Biochemist: The target is a lipoyl-binding domain-containing protein: MVKEVVMPKLSSTMKEGRIVKWLKKEGEKVQAGEPIVEIEAEKVTTKVEAPVSGTLEKILAPEGSTIPPGQPIALIREE

The starting antibody Fv, numbered sequentially along each chain, is: VH: EVQLVESGGGLVQPGKSLKLSCEASGFTFSDHIMHWVRQAPGRGLESVAYISDSGSSTKYADAVKGRFTVSRDNAKNLLFLQMNILKSEDTAMYYCARNRFGLDYWGQGTMVTVSS VL: DIQMTQSPSSLPASLGDRVTINCQASQDIYGALNWYQQKPGKAPKLLIYYANNLEDGVPSRFSGSGSGRDSSFTISSLESEDIGSYYCQQSLQQPWTFGPGTKLEIK

Modelled complex:
Amino acid sequence: MVKEVVMPKLSSTMKEGRIVKWLKKEGEKVQAGEPIVEIEAEKVTTKVEAPVSGTLEKILAPEGSTIPPGQPIALIREE
Amino acid sequence: EVQLVESGGGLVQPGKSLKLSCEASGFTFSDHIMHWVRQAPGRGLESVAYISDSGSSTKYADAVKGRFTVSRDNAKNLLFLQMNILKSEDTAMYYCARNRFGLDYWGQGTMVTVSS
Amino acid sequence: DIQMTQSPSSLPASLGDRVTINCQASQDIYGALNWYQQKPGKAPKLLIYYANNLEDGVPSRFSGSGSGRDSSFTISSLESEDIGSYYCQQSLQQPWTFGPGTKLEIK
């Protein structure tokens, strides 16, 4: 089953997040709760965690992208 | 008020060079990825070039690779497009555009005509 | 590169009509689809970003939707100021590519 990882809405005023760095590569196994990408929102950098365990199947939002909250940024194939 | 003003267009002969400029104001230019987009008379929109906010990363359409170079001067709020070895198919209105989610602000364009 | 198609190429419509324009990408684009309006003699203007988000200051009669490769753009009730050309554009992968455009005209 493929699950979308979305840009989180970290505050009520957040209008965008920027992809700073992917911490995992496509094809890499990840565990639920494991950090997978570093984002910047409202001048604060934070890490987004995998919502499920599985394989990081595809990165949709490359480093440097500006993404609105709720938009898919990666796909995880849940096992 | 966000403004983007292109300049440097004109009539040139094939094989010659031309340099376009875009002056930005009303926003923090150095925080934004910038694009050049062109439109041949009576035709649709075509991406030409992309440059990252710092200027360290650039991408080009296949039709212009090796001939065009995009650059920026963040201290002066200027975006540039150096066009070398111009061809008749490069005839178009050239727009600079600001990147956010899509291309949210566009200049009015500068016309480039490549003709013998 | 991701190729974009768009239909119809020309769309005559009457004031008050509901107008729909379709756009298709050559691969899945995961909602990374924008819509632009270009009035004659003017620069393009962003209307919709990421398939269904209305840009600030754009009237609510404009809307968008899409999933997978397919996206659509709708004007709920056509007004005379809506005359012009409409372009879709994928923003998933550089180079960002545009659809060929739809010319909207009043009958």

How does it sit?

Structural biologist: Every structure and effect here comes from computational prediction, not measurement. In CDR-H3, VH Arg100 forms a salt bridge with target Glu16, while VH Phe101 rests against target Glu16, Thr66, Ile67 and Pro68. VL Tyr30 covers target Leu60 and Leu75 and makes a backbone hydrogen bond to Gln71. VL Tyr50 meets target Pro68 and Gln71, and VL Leu92 touches target Leu60.

Biochemist: Does VH Asn99→Glu bind more tightly than this baseline?

Structural biologist: No, predicted binding is weaker. This CDR-H3 asparagine has no stable target contact, and the variant cannot be placed reliably, so contacts offer no explanation.

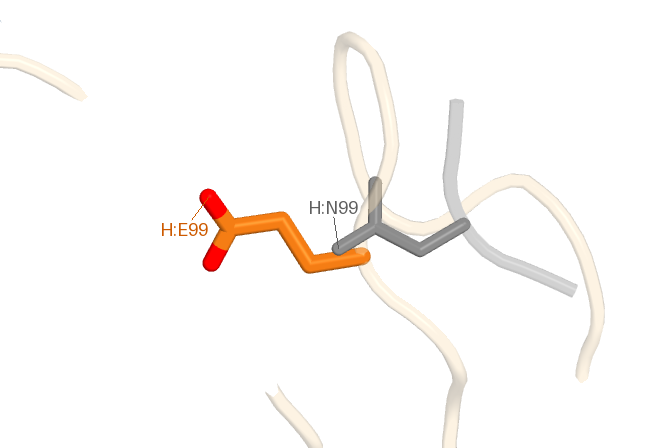
VH Asn99→Glu, with the old side chain gray and the new one orange; target residues, blue in other close-ups, are too distant to draw. The close-ups each come from a single predicted structure, whose polar contacts are dashed; only those that persist from model to model count as bonds in the text.

Biochemist: Does VL Tyr50→Ser strengthen or weaken the complex?

Structural biologist: It weakens the predicted complex greatly, leaving no dependable pose. Serine is probably too small to replace the CDR-L2 ring lying against target Pro68 and Gln71.

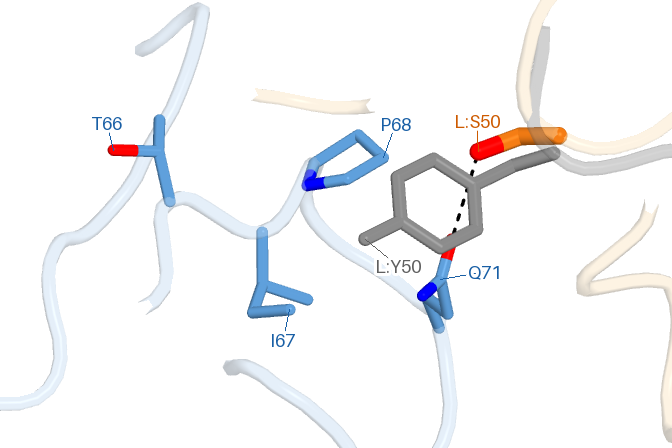
VL Tyr50→Ser beside target Thr66, Ile67, Pro68 and Gln71.

Biochemist: After VH Phe101→Asp/VL Tyr30→Gln, how well does it bind?

Structural biologist: Much less well, the prediction suggests, and its placement is uncertain. Two contacting rings become polar, and the aspartate could repel target Glu16. Either mutation might be responsible.

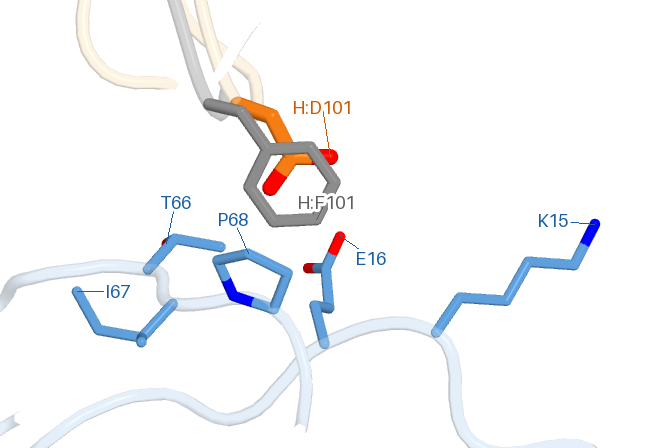
VH Phe101→Asp, overlaid on the earlier pose, near target Glu16, Thr66, Ile67 and Pro68.

Biochemist: Is VH Phe101→Leu/VL Ile29→Leu a tighter binder?

Structural biologist: Yes, it is predicted to be tighter and becomes the baseline. VH Leu101 keeps the ring's contacts and adds a backbone hydrogen bond to target Thr66, while VH Ile33 now meets target Ser65. A smaller hydrophobic side chain may seat the loop better. VL Leu29, like the isoleucine, makes no lasting contact, but could contribute indirectly.

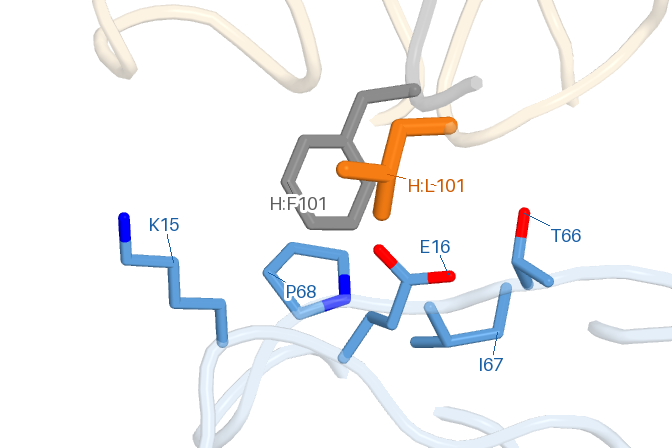
VH Phe101→Leu beside target Glu16, Thr66, Ile67 and Pro68.

Biochemist: What does VH Asp53→Gln/VH Leu101→Tyr do to the complex?

Structural biologist: It weakens it sharply in the prediction. In CDR-H2, Gln53 gives up the aspartate's salt bridge with target Arg18 and only grazes Gly64. VH Tyr101 retains target Glu16 and Thr66 but loses Ile67, Pro68 and the backbone hydrogen bond, and VH Ile33 leaves target Ser65. Tyrosine may fit poorly, though this step cannot separate the mutations.

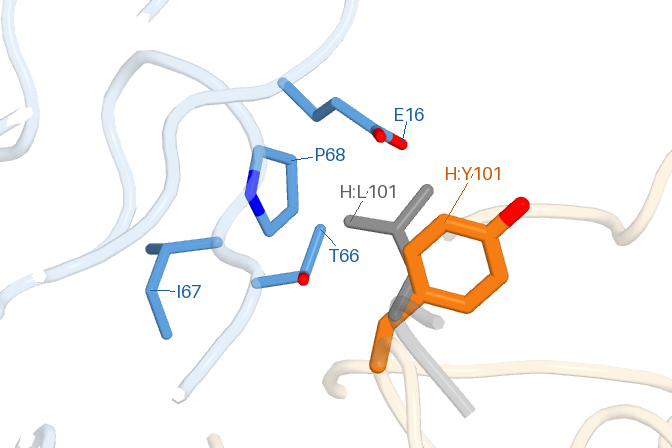
VH Leu101→Tyr beside target Glu16, Thr66, Ile67 and Pro68.

Biochemist: How does it fare after VL Tyr30→Trp?

Structural biologist: Predicted binding is far poorer, with no settled pose. In the baseline, this CDR-L1 tyrosine lies across target Leu60, Pro72 and Leu75. Tryptophan is also aromatic, so shape or the hydroxyl seems to matter.

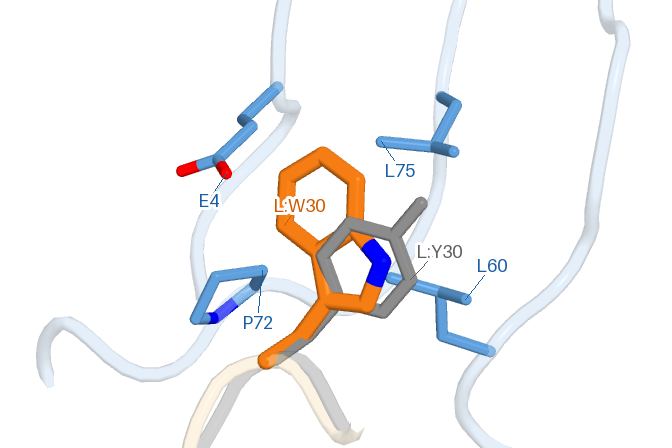
VL Tyr30→Trp, overlaid on the earlier pose, near target Leu60, Pro72 and Leu75.

Biochemist: Does VL Tyr30→Arg/VL Asp56→Phe tighten binding?

Structural biologist: No, it is predicted to be much weaker, and the pose is unreliable. Arginine would bring charge to that hydrophobic patch, while phenylalanine removes an acid that brushes target Lys15. Both could hurt.

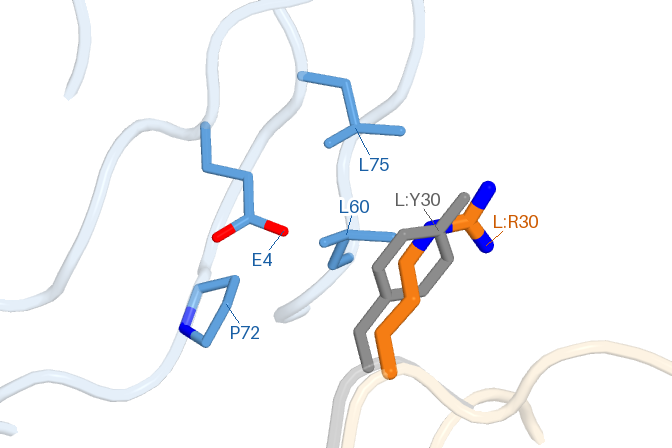
VL Tyr30→Arg, overlaid on the earlier pose, near target Glu4, Leu60, Pro72 and Leu75.

Biochemist: Is the complex stronger or weaker with VH Tyr50→Phe/VL Tyr30→Val?

Structural biologist: Far weaker, as modelled. VL Val30 keeps the backbone hydrogen bond to target Gln71 and touches Pro72, but loses Leu60 and Leu75, presumably for lack of reach. VH position 50 also loses a faint contact with target Glu63, so the cost may be shared.

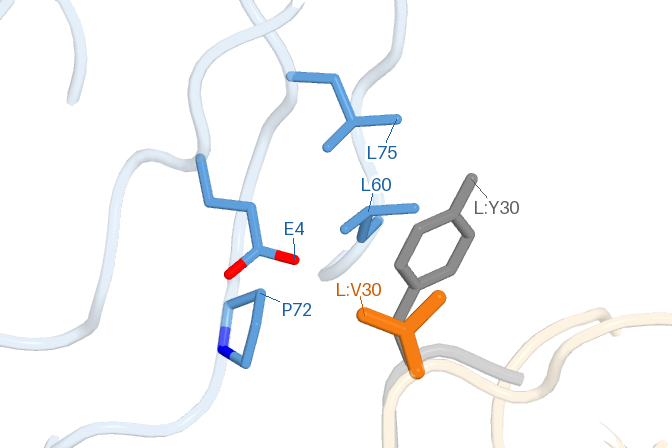
VL Tyr30→Val with target Leu60, Pro72 and Leu75.

Biochemist: How well does VH Ser52→Leu/VH Leu101→Asn bind?

Structural biologist: Much less well is the expectation. VH Leu52 skims target Glu63, where serine had no firm contact. VH Asn101 hydrogen-bonds to target Glu16, Thr66 and the Ile67 backbone, and VH Arg100 gains contact with target Thr66. Yet packing on target Ile67 and Pro68 disappears, as does VH Ile33's contact with target Ser65. Polar groups must shed water to pair, so the new bonds may not repay that loss.

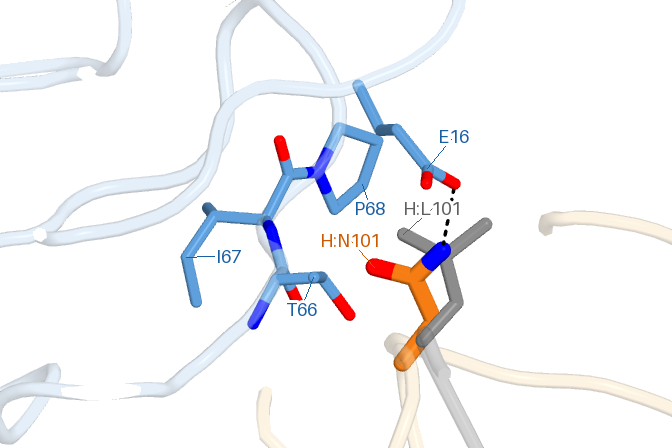
VH Leu101→Asn beside target Glu16, Thr66, Ile67 and Pro68.

Biochemist: Does VL Tyr49→Glu/VL Leu92→Tyr hold the target more tightly?

Structural biologist: No, predicted binding falls steeply, with no trustworthy pose. Framework Tyr49 rests on target Pro68, and CDR-L3 Leu92 on target Leu60. Charge at the former or bulk at the latter could spoil these nonpolar contacts.

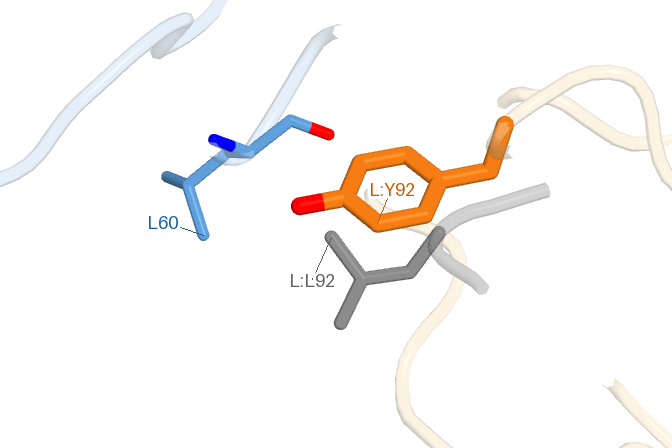
VL Leu92→Tyr beside target Leu60.

Biochemist: Does VH Ile33→Thr/VL Leu92→Ile strengthen or weaken things?

Structural biologist: It weakens the modelled complex severely and leaves the pose unresolved. Threonine offers less nonpolar surface where CDR-H1 meets target Gly64 and Ser65, and isoleucine branches differently against target Leu60. Which matters more is unclear.

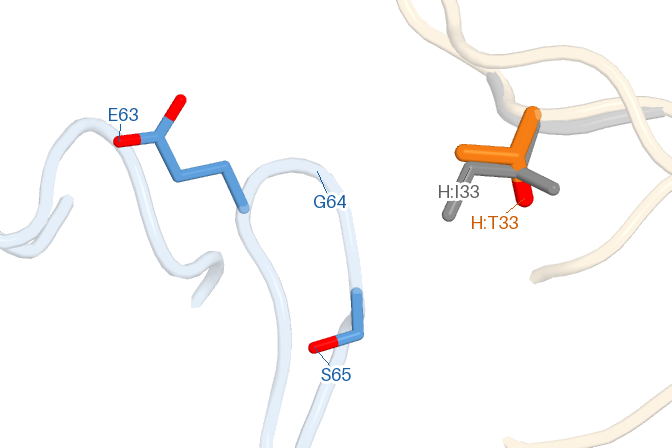
VH Ile33→Thr, overlaid on the earlier pose, near target Glu63, Gly64 and Ser65.

Biochemist: And how well does it bind after VH Asp53→Ile?

Structural biologist: Better, by prediction, so this becomes the baseline. The salt bridge with target Arg18 gives way to glancing contacts with Arg18 and Gly64. These hardly explain the gain, but the bridge appears dispensable.

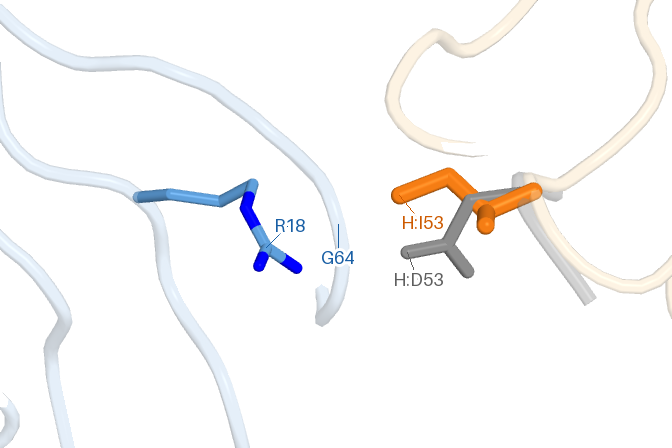
VH Asp53→Ile beside target Arg18 and Gly64.

Biochemist: Does VH Leu103→Phe bind more tightly than that?

Structural biologist: No, computed binding is far weaker. Neither side chain consistently touches the target, so the cause may be indirect, perhaps a change in CDR-H3's shape.

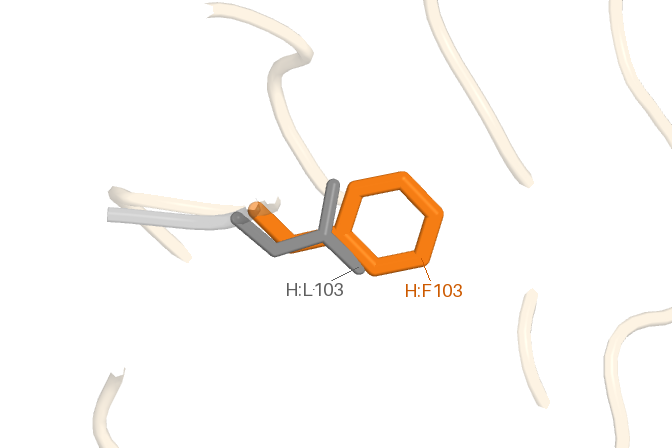
VH Leu103→Phe, with no target residue close enough to draw.

Biochemist: Does VL Trp96→Phe strengthen or weaken the complex?

Structural biologist: Neither, as far as the prediction shows, and the baseline stays. Neither ring at this CDR-L3 position steadily engages the target.

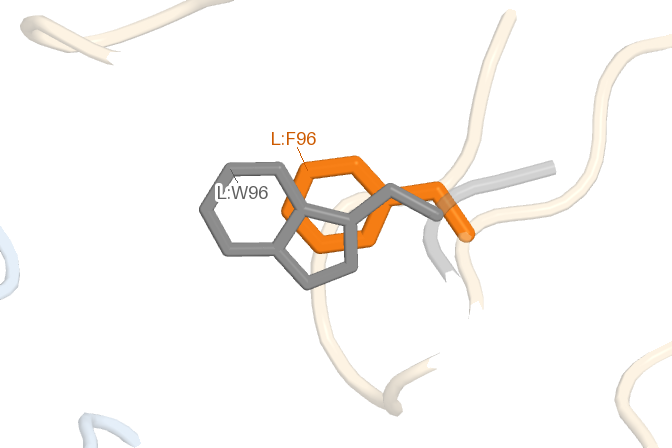
VL Trp96→Phe, with no target residue close enough to draw.

Biochemist: After VH Leu101→Glu/VL Asn53→Ser, how well does it bind?

Structural biologist: Far less well in the model, which finds no convincing pose. Glutamate would put an acid near target Glu16 and replace hydrophobic packing. VL Asn53 only brushes target Pro68, though its mutation may contribute.

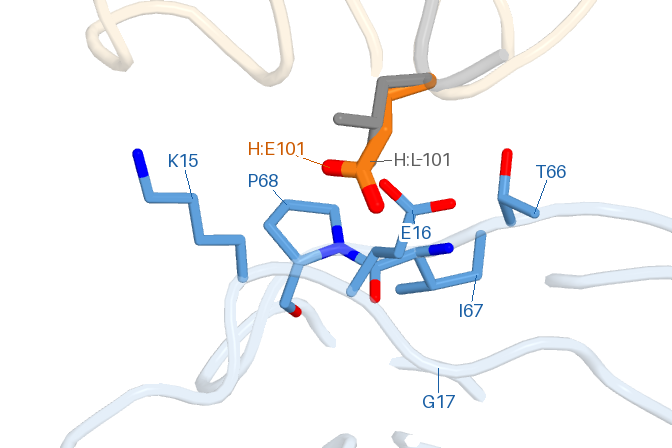
VH Leu101→Glu, overlaid on the earlier pose, near target Glu16, Thr66, Ile67 and Pro68.

Biochemist: Which design is best overall?

Structural biologist: The one carrying VH Asp53→Ile/VH Phe101→Leu/VL Ile29→Leu. Its predicted binding is far better than the start's, with moderate confidence in the interface: VH: EVQLVESGGGLVQPGKSLKLSCEASGFTFSDHIMHWVRQAPGRGLESVAYISISGSSTKYADAVKGRFTVSRDNAKNLLFLQMNILKSEDTAMYYCARNRLGLDYWGQGTMVTVSS VL: DIQMTQSPSSLPASLGDRVTINCQASQDLYGALNWYQQKPGKAPKLLIYYANNLEDGVPSRFSGSGSGRDSSFTISSLESEDIGSYYCQQSLQQPWTFGPGTKLEIK

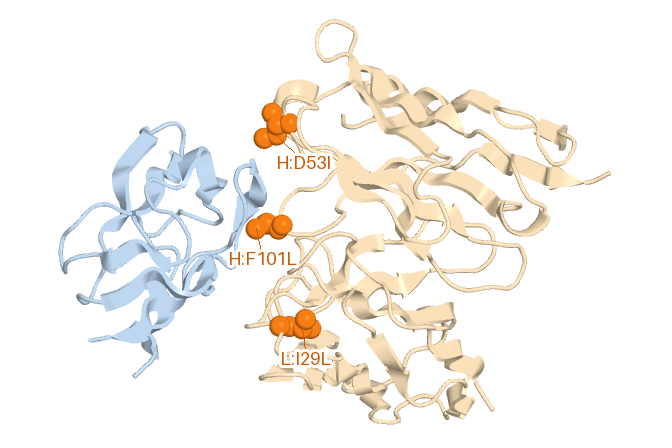
The final complex, target pale blue and binder pale orange, with changed side chains as orange spheres.

Biochemist: What does this target want from a binder?

Structural biologist: The predictions favor well-fitted nonpolar contacts. Target Thr66, Ile67 and Pro68 suit leucine at VH 101, with tyrosines at VL 49 and 50 also covering Pro68. Target Leu60, Pro72 and Leu75 suit tyrosine at VL 30, with VL Leu92 helping cover Leu60. VH Ile33 sits against target Gly64 and Ser65, and isoleucine is preferred to aspartate at VH 53. The final model also has salt bridges from VH Arg100 to target Glu16 and VL Asp56 to target Lys15.

The predictions argue against shrinking VL Tyr50, replacing VL Tyr30, or putting polar or acidic side chains at VH 101, although much of that evidence comes from paired mutations. They also favor keeping VH Asn99 and Leu103, even though neither steadily touches the target.